Designing a nanobody against archaeal CutA

The target is the archaeal divalent cation tolerance protein CutA: MPADPDIYKIGVNIPAEFLEKLMDSVNDVMEPLYPNYDRTYMYWPVKGTWRPLPGANPYNGTVGKIEVADEMRIEFAVKKKDLEKVVRMIAEVHPYEEPAIDVIPMISWRSLTPSDAD

The starting nanobody, numbered sequentially rather than by an antibody scheme, is: EVQLVESGGGLVQAGGSLRLSCAASGFTFSSNLMTWYRQAPGKEREWVAAILTDGDTYYADSVKGRFTISRDNSKNTVYLQMNSLKPEDTAVYYCNVYPLKGLRSADDYWGQGTQVTVSS

A model of the two together, with the target as the first chain:
């Protein structure tokens, strides 16, 4: 891993009805990663599963009972300079008080290749 | 019923200032992100500024250093102080809350907008 990566992959699961607002809110606060394109995301349906333990106050589910829920997984890349702002915006618009937001350092593939002149 | 009512728009010469207000009701104001957008004729709606629940603020590059968003939780009001206005700032300005924390709805809530016209 680079010691100070320039880009990060963000991943988060979210109920489908909040997906459009999350994409718009993130796009509002970040610079485009690619020239001439913005609002660049990948998303797909997933099943989430968990079992709340004693002491939990779940948004969905019952203590001691395995829960399975339909959600959307969304992933995208962000420049380091926008990282904190984007993560905070996701937390602000996400319906869960404690959303699981993955922040993964990345190496840009272009940094590993020769000039694009080939 | 969620209501957002913008005020403070008007006609001003370039270089002037205006202060917009957005009075909010029908939800817990202090627990929600508040945002200003604007829309010029023939253009898409453009994000202007956001104020987070902890008071931190973010701005579009086109307004950074000239506009200041703030909130007064005791008055359920968000403000946009607009300084050094340019003709390019001419637009209808809207405040927005979305999503409402504590509700299981993804609905947007918008005000009616207030017109800002900056003459050269």
């Amino acid at each position: 891993m680079p010691a100070d990566p320039d880009i990060y992959k963000i991943g988060v699961n979210i109920p489908a009805e909040f997906l459009e607002k999350l994409m718009d809110s993130v796009n509002d606060v970040m610079e485009p990663l690619y020239p001439n394109y913005d609002r660049t995301y990948m998303y797909w349906p997933v099943k989430g599963t968990w079992r709340p333990l004693p002491g939990a106050n779940p948004y969905n589910g019952t203590v001691g009972k395995i829960e399975v829920a339909d959600e959307m997984r969304i992933e995208f890349a962000v420049k380091k300079k926008d990282l904190e702002k984007v993560v905070r915006m996701i937390a602000e618009v996400h319906p869960y008080e404690e959303p699981a937001i993955d922040v993964i350092p990345m190496i840009s593939w272009r940094s590993l290749t020769p000039s694009d002149a080939d | 019923e969620v209501q957002l009512v913008e005020s403070g728009g008007g006609l001003v010469q370039a270089g002037g200032s205006l202060r917009l207000s957005c009075a909010a009701s029908g939800f817990t104001f202090s627990s929600n992100l508040m945002t200003w957008y604007r829309q010029a004729p023939g253009k898409e709606r453009e994000w202007v500024a956001a104020i987070l629940t902890d008071g931190d603020t973010y701005y579009a590059d086109s307004v950074k250093g000239r506009f200041t968003i703030s909130r007064d939780n005791s008055k359920n009001t968000v403000y946009l102080q607009m300084n050094s206005l340019k003709p390019e700032d001419t637009a209808v300005y809207y405040c927005n809350v979305y999503p409402l924390k504590g509700l299981r709805s993804a609905d947007d809530y918008w005000g009616q907008g207030t017109q800002v016209t900056v003459s050269s």

Every structure and outcome here is a computed prediction, and no binding has been measured.

1. Problem: Binder Y58, in CDR2, rests against target K85. How does Y58→R affect recognition of the target? Solution: Predicted recognition suffers greatly, and no reliable binding pose emerges. Arginine may be repelled by target K85 and nearby R88, and the ring's packing is probably missed.

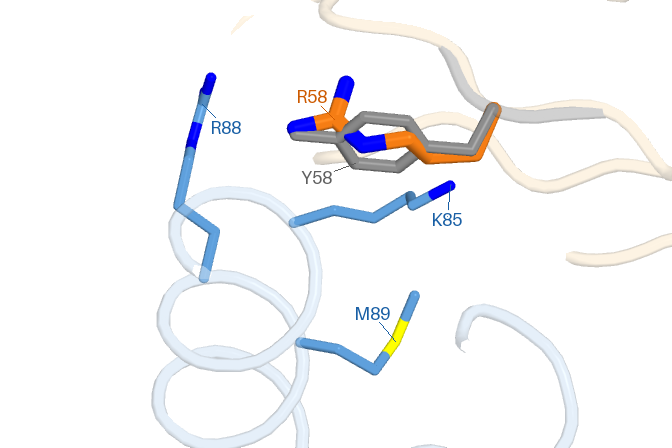
Y58→R is overlaid on the earlier pose near target K85, R88 and M89, with the old side chain gray, the new one orange and target residues blue. Here and below, any dashes link polar atoms that lie close in one sampled model; a bond that most other predictions lack is treated as absent in the text.

2. Problem: Binder L52 in CDR2 lies against target R88 and E92, and binder A106 in CDR3 against target E17 and F18. True or false: L52→Y/A106→G would outperform the starting design. Solution: False, it is predicted to do far worse, with no convincing pose. Tyrosine's hydroxyl end may fit poorly against the target helix, but the two effects cannot be separated.

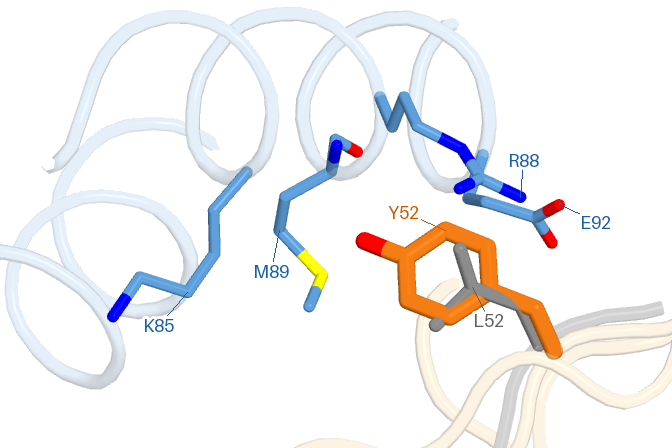
L52→Y is overlaid on the earlier pose beside target K85, R88, M89 and E92.

3. Problem: Binder A50 in CDR2 grazes target M89. Say what A50→S does to affinity. Solution: It raises predicted affinity, and S50 joins the best design so far. Serine also only grazes M89, so the contacts do not explain the gain.

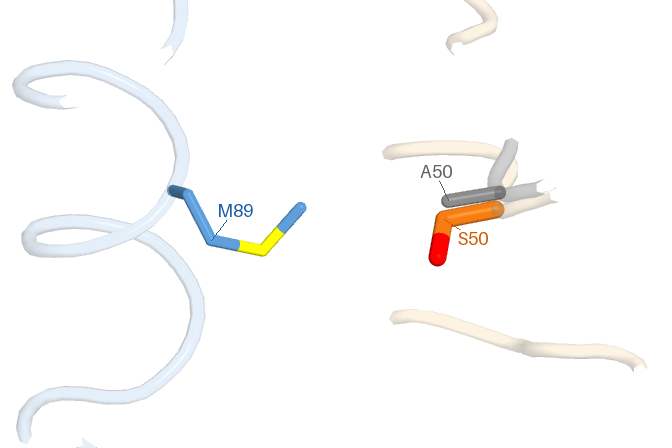
A50→S is shown beside target M89.

4. Problem: Binder Y58 still leans on target K85. What effect does Y58→E have on recognition? Solution: Modelled recognition falls sharply, and the binder cannot be placed with confidence. Since both charges fare badly here, the position probably needs tyrosine's packing more than a charge partner for K85.

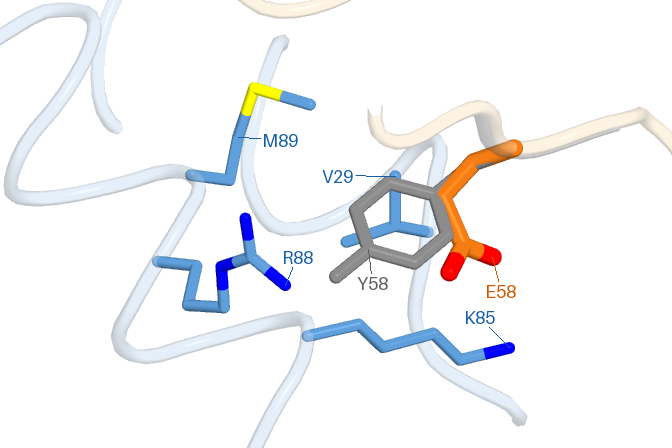
Y58→E is overlaid on the earlier pose among target V29, K85, R88 and M89.

5. Problem: Binder L52 contacts target R88 and E92, while binder S105 in CDR3 brushes target F18 and Y59. True or false: L52→D/S105→M would beat the best design so far. Solution: False, it is expected to bind far worse, and its pose is uncertain. Aspartate plausibly sacrifices nonpolar packing and brings a negative charge near E92, though methionine may contribute too.

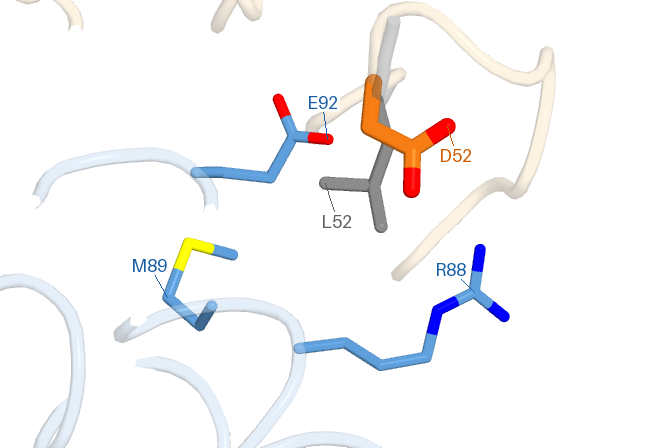
L52→D is overlaid on the earlier pose beside target R88, M89 and E92.

6. Problem: Binder S105 makes only glancing contact with target F18 and Y59. Say what S105→R alone does to affinity. Solution: It greatly lowers predicted affinity and leaves no dependable pose. A long, charged side chain may not fit this part of the loop, however little the serine touches.

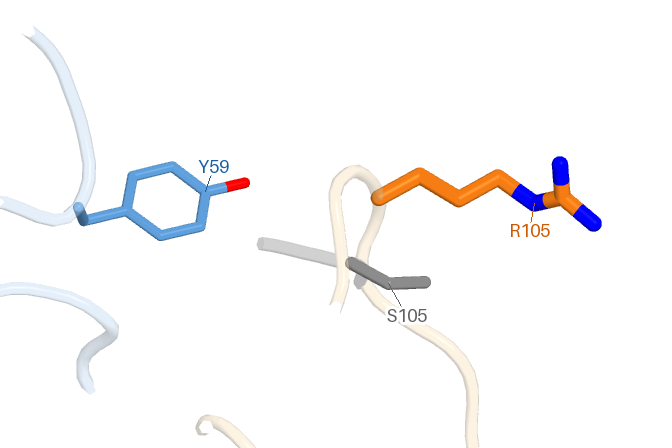
S105→R is shown with target Y59.

7. Problem: In CDR3, binder A106 sits against target E17 and F18, and binder D108 contacts target K21 and forms a salt bridge with it. How does A106→Y/D108→P affect recognition? Solution: Predicted recognition looks essentially the same, and neither substitution is kept. Y106 rests on E17, P108 has no lasting contact, and the pose shifts. Binder Y98 trades target V93 for packing and a hydrogen bond with target D24, binder L52 gains target M89, and binder D56 stops packing against target R88. The gains may offset the lost salt bridge.

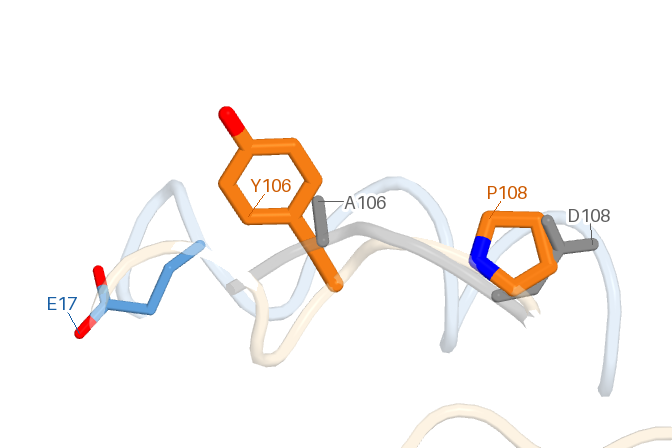
A106→Y/D108→P is shown near target E17, with the old binder overlaid on the new pose.

8. Problem: Binder L52 meets target R88 and E92, and binder K101 in CDR3 hydrogen-bonds to the backbone of target E92 and H94. True or false: L52→F/K101→R would outperform the best design so far. Solution: False, the two are predicted to roughly tie, so the candidate is set aside. F52 adds target M89, while R101 keeps only the H94 bond. Target E92 loses its hydrogen bonds and packing with binder T53 but gains binder L33. Extra packing may compensate for the lost bonds.

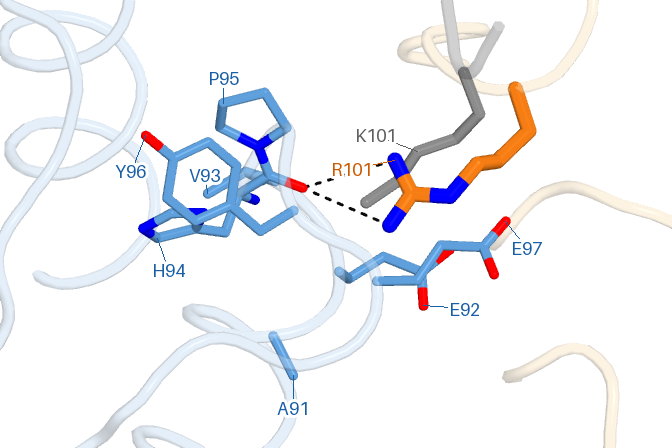
K101→R is shown beside target residues A91 through E97.

9. Problem: Binder K101 bonds to the target backbone at E92 and H94. Say what K101→I does to affinity. Solution: It lowers computed affinity. Isoleucine makes no stable contact, probably because it lacks the reach and hydrogen-bond donor needed for the carbonyls at the end of this target helix.

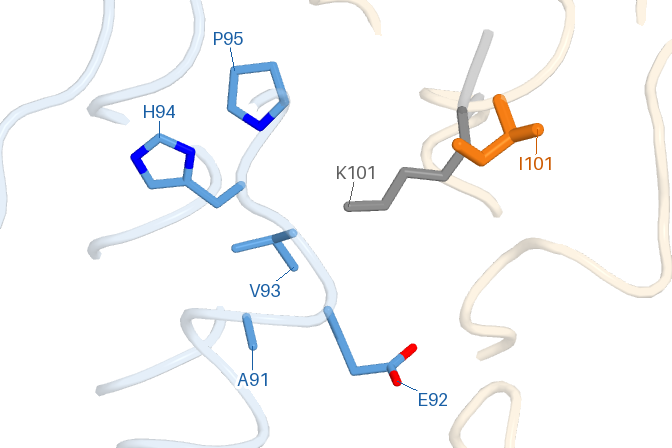
K101→I is shown beside target residues A91 through P95.

10. Problem: Binder L100 and D107, both in CDR3, have no consistent target contact. What effect does L100→S/D107→N have on recognition? Solution: Predicted recognition improves, and both substitutions are carried forward. S100 nestles against target F18 and hydrogen-bonds to the backbone of target E92 and V93, while N107 remains unengaged. The small donor at the helix end is the likelier cause, although it is not tested alone.

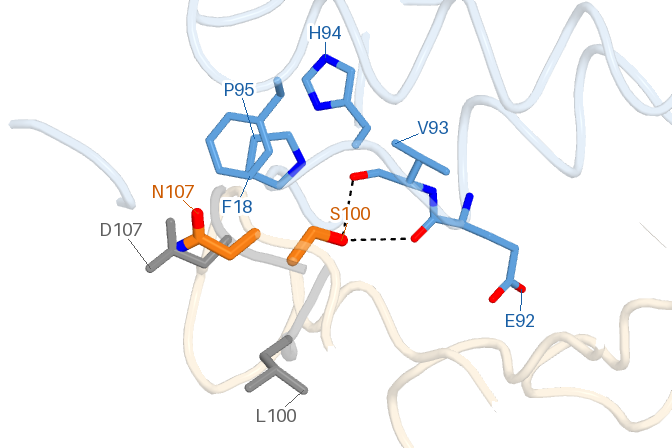
L100→S/D107→N is shown with target F18, E92, V93, H94 and P95.

11. Problem: Binder S50 grazes target M89, and binder S105 grazes target F18. True or false: S50→A/S105→T would beat the best design so far. Solution: False, the prediction is about even, and both serines stay. A50 has no steady contact, and T105 still brushes F18. Small residues seem tolerated at both sites, though threonine could be masking a cost of restoring alanine.

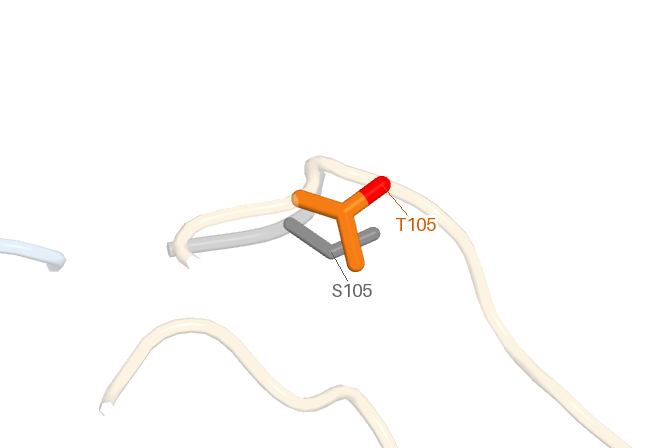
S105→T is shown with no target residue close enough to draw.

12. Problem: Binder P99 in CDR3 now has no persistent target contact. Say what P99→G does to affinity. Solution: It lowers predicted affinity. Glycine makes no steady contact either, and like charges draw together elsewhere: binder D54 with target E92, and binder K64 with target K85. Proline's rigidity may hold the loop in a shape that seats the binder well.

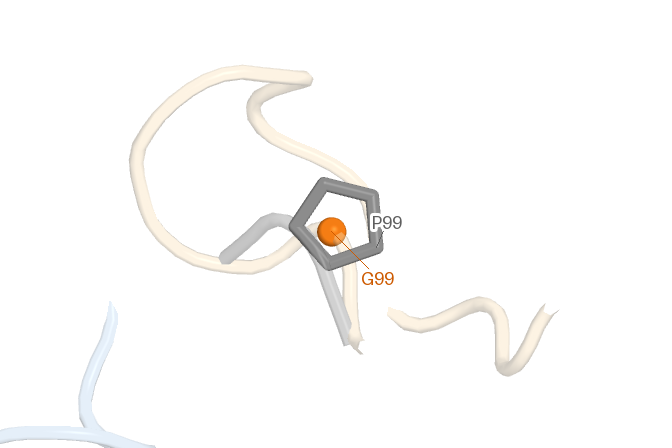
P99→G is shown with no target residue within drawing range.

13. Problem: In CDR2, binder S50 brushes target M89, and binder D54 forms a salt bridge with target R88. How does S50→T/D54→T affect recognition? Solution: Modelled recognition is essentially unchanged, and the pair is not kept. T50 still brushes M89, T54 only skims target R88 and E92, and binder L52 gains packing against M89. The bridge may be dispensable because binder D56 also pairs with R88.

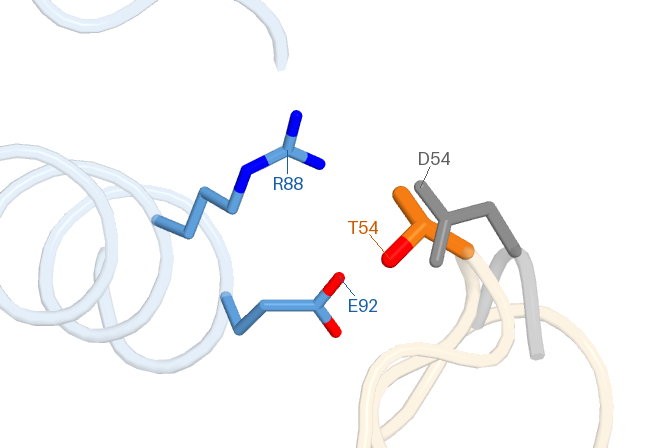
D54→T is shown beside target R88 and E92.

14. Problem: In CDR3, binder L103 has no regular contact, and binder A106 rests on target E17 and F18. True or false: L103→A/A106→G would outperform the best design so far. Solution: True, it is predicted to bind better, and both substitutions are kept. A103 stays unengaged, and G106 only skims E17 and F18. Binder N96 gains a hydrogen bond to target K21, and binder Y98 gains one to the E17 backbone. Packing is lost between Y98 and target V93, and between binder D108 and K21. The smaller residues may together let the loop settle differently, which also casts suspicion on Y52 in candidate 2.

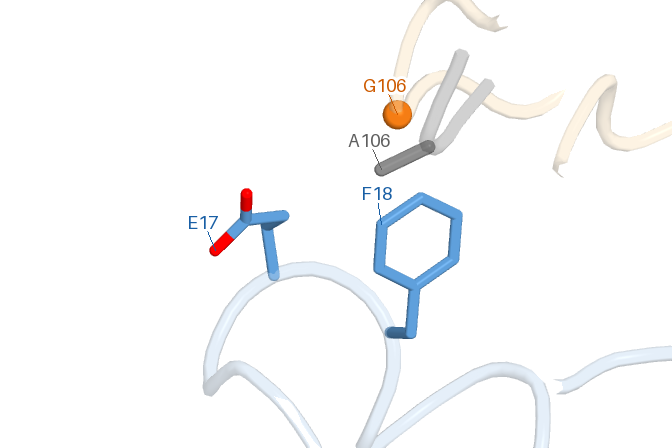
A106→G is shown beside target E17 and F18.

15. Problem: Binder Y58 now lies against target V29, K85 and M89, and binder P99 just reaches target F18. Say what Y58→F/P99→G does to affinity. Solution: It greatly lowers predicted affinity. F58 trades V29 for target R88, and G99 has no stable contact. Binder Y98 regains target V93 but loses its bond to target E17, while binder R104 gains a backbone hydrogen bond to target Y59. Since P99→G hurts alone in candidate 12, loop flexibility probably contributes, and losing tyrosine's hydroxyl may add to the cost.

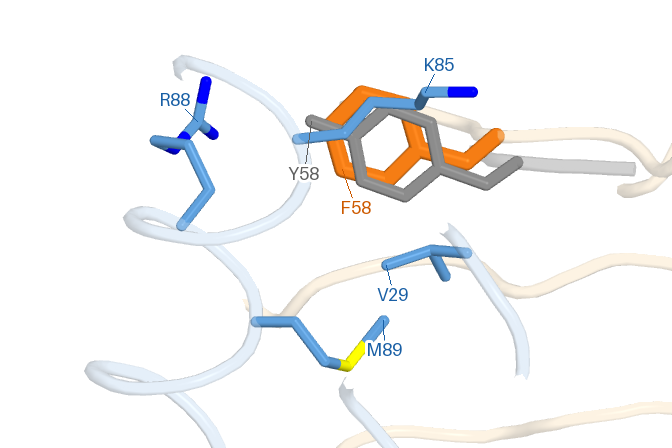
Y58→F is shown among target V29, K85, R88 and M89.

16. Problem: Binder D56 in CDR2 lies against target R88 in a salt bridge, while binder S100 touches target F18 and bonds to the backbone of target E92 and V93. What effect does D56→E/S100→D have on recognition? Solution: Predicted recognition suffers severely, with no trustworthy pose. Aspartate cannot replace serine as a donor to backbone carbonyls, and the longer glutamate may distort the bridge. Either could be responsible.

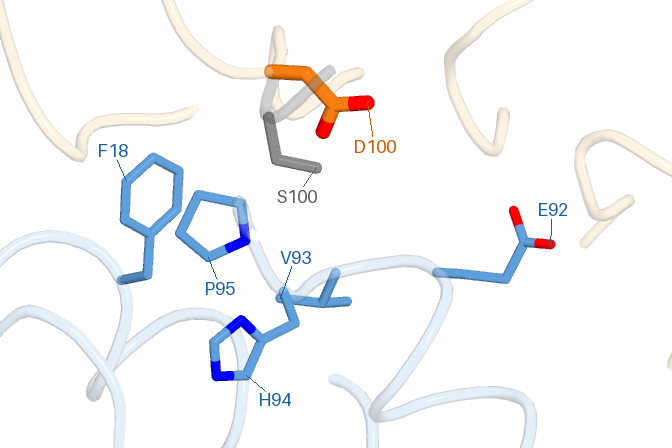
S100→D is overlaid on the earlier pose near target F18, E92, V93, H94 and P95.

The best design overall is candidate 14, which carries A50→S/L100→S/L103→A/A106→G/D107→N and is predicted to bind far better than the start: EVQLVESGGGLVQAGGSLRLSCAASGFTFSSNLMTWYRQAPGKEREWVASILTDGDTYYADSVKGRFTISRDNSKNTVYLQMNSLKPEDTAVYYCNVYPSKGARSGNDYWGQGTQVTVSS

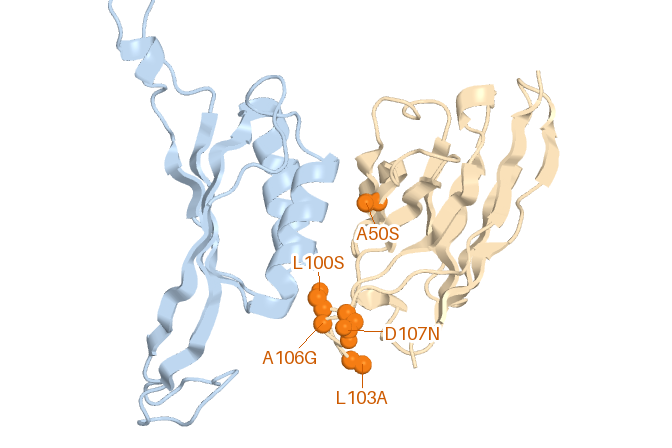
The final complex shows the target in pale blue and the binder in pale orange, with side chains that differ from the start as orange spheres.

Along the target helix bearing K85, R88, M89 and E92, the predictions favor a binder with tyrosine at 58, a nonpolar residue at 52 and a small one at 50. Binder T53 hydrogen-bonds to target E92, and binder D54 and D56 pair with target R88, though D54 appears replaceable. Binder L33 covers target M89, and framework Y37 and W47 meet the target's D28 and V29 patch, but these three are never varied.

In CDR3, the predictions favor hydrogen-bond donors, S100 and K101, facing the target backbone from A91 to H94. They also favor proline at 99 and small residues at 103, 105 and 106, with binder N96, Y98 and D108 engaging the target's E17, F18 and K21 patch. The evidence for 52, 54, 100, 103 and 106 comes only from paired substitutions. The predictions disfavor a charge at 58, glycine at 99, isoleucine at 101 and arginine at 105, and, less certainly, tyrosine or aspartate at 52 and aspartate at 100.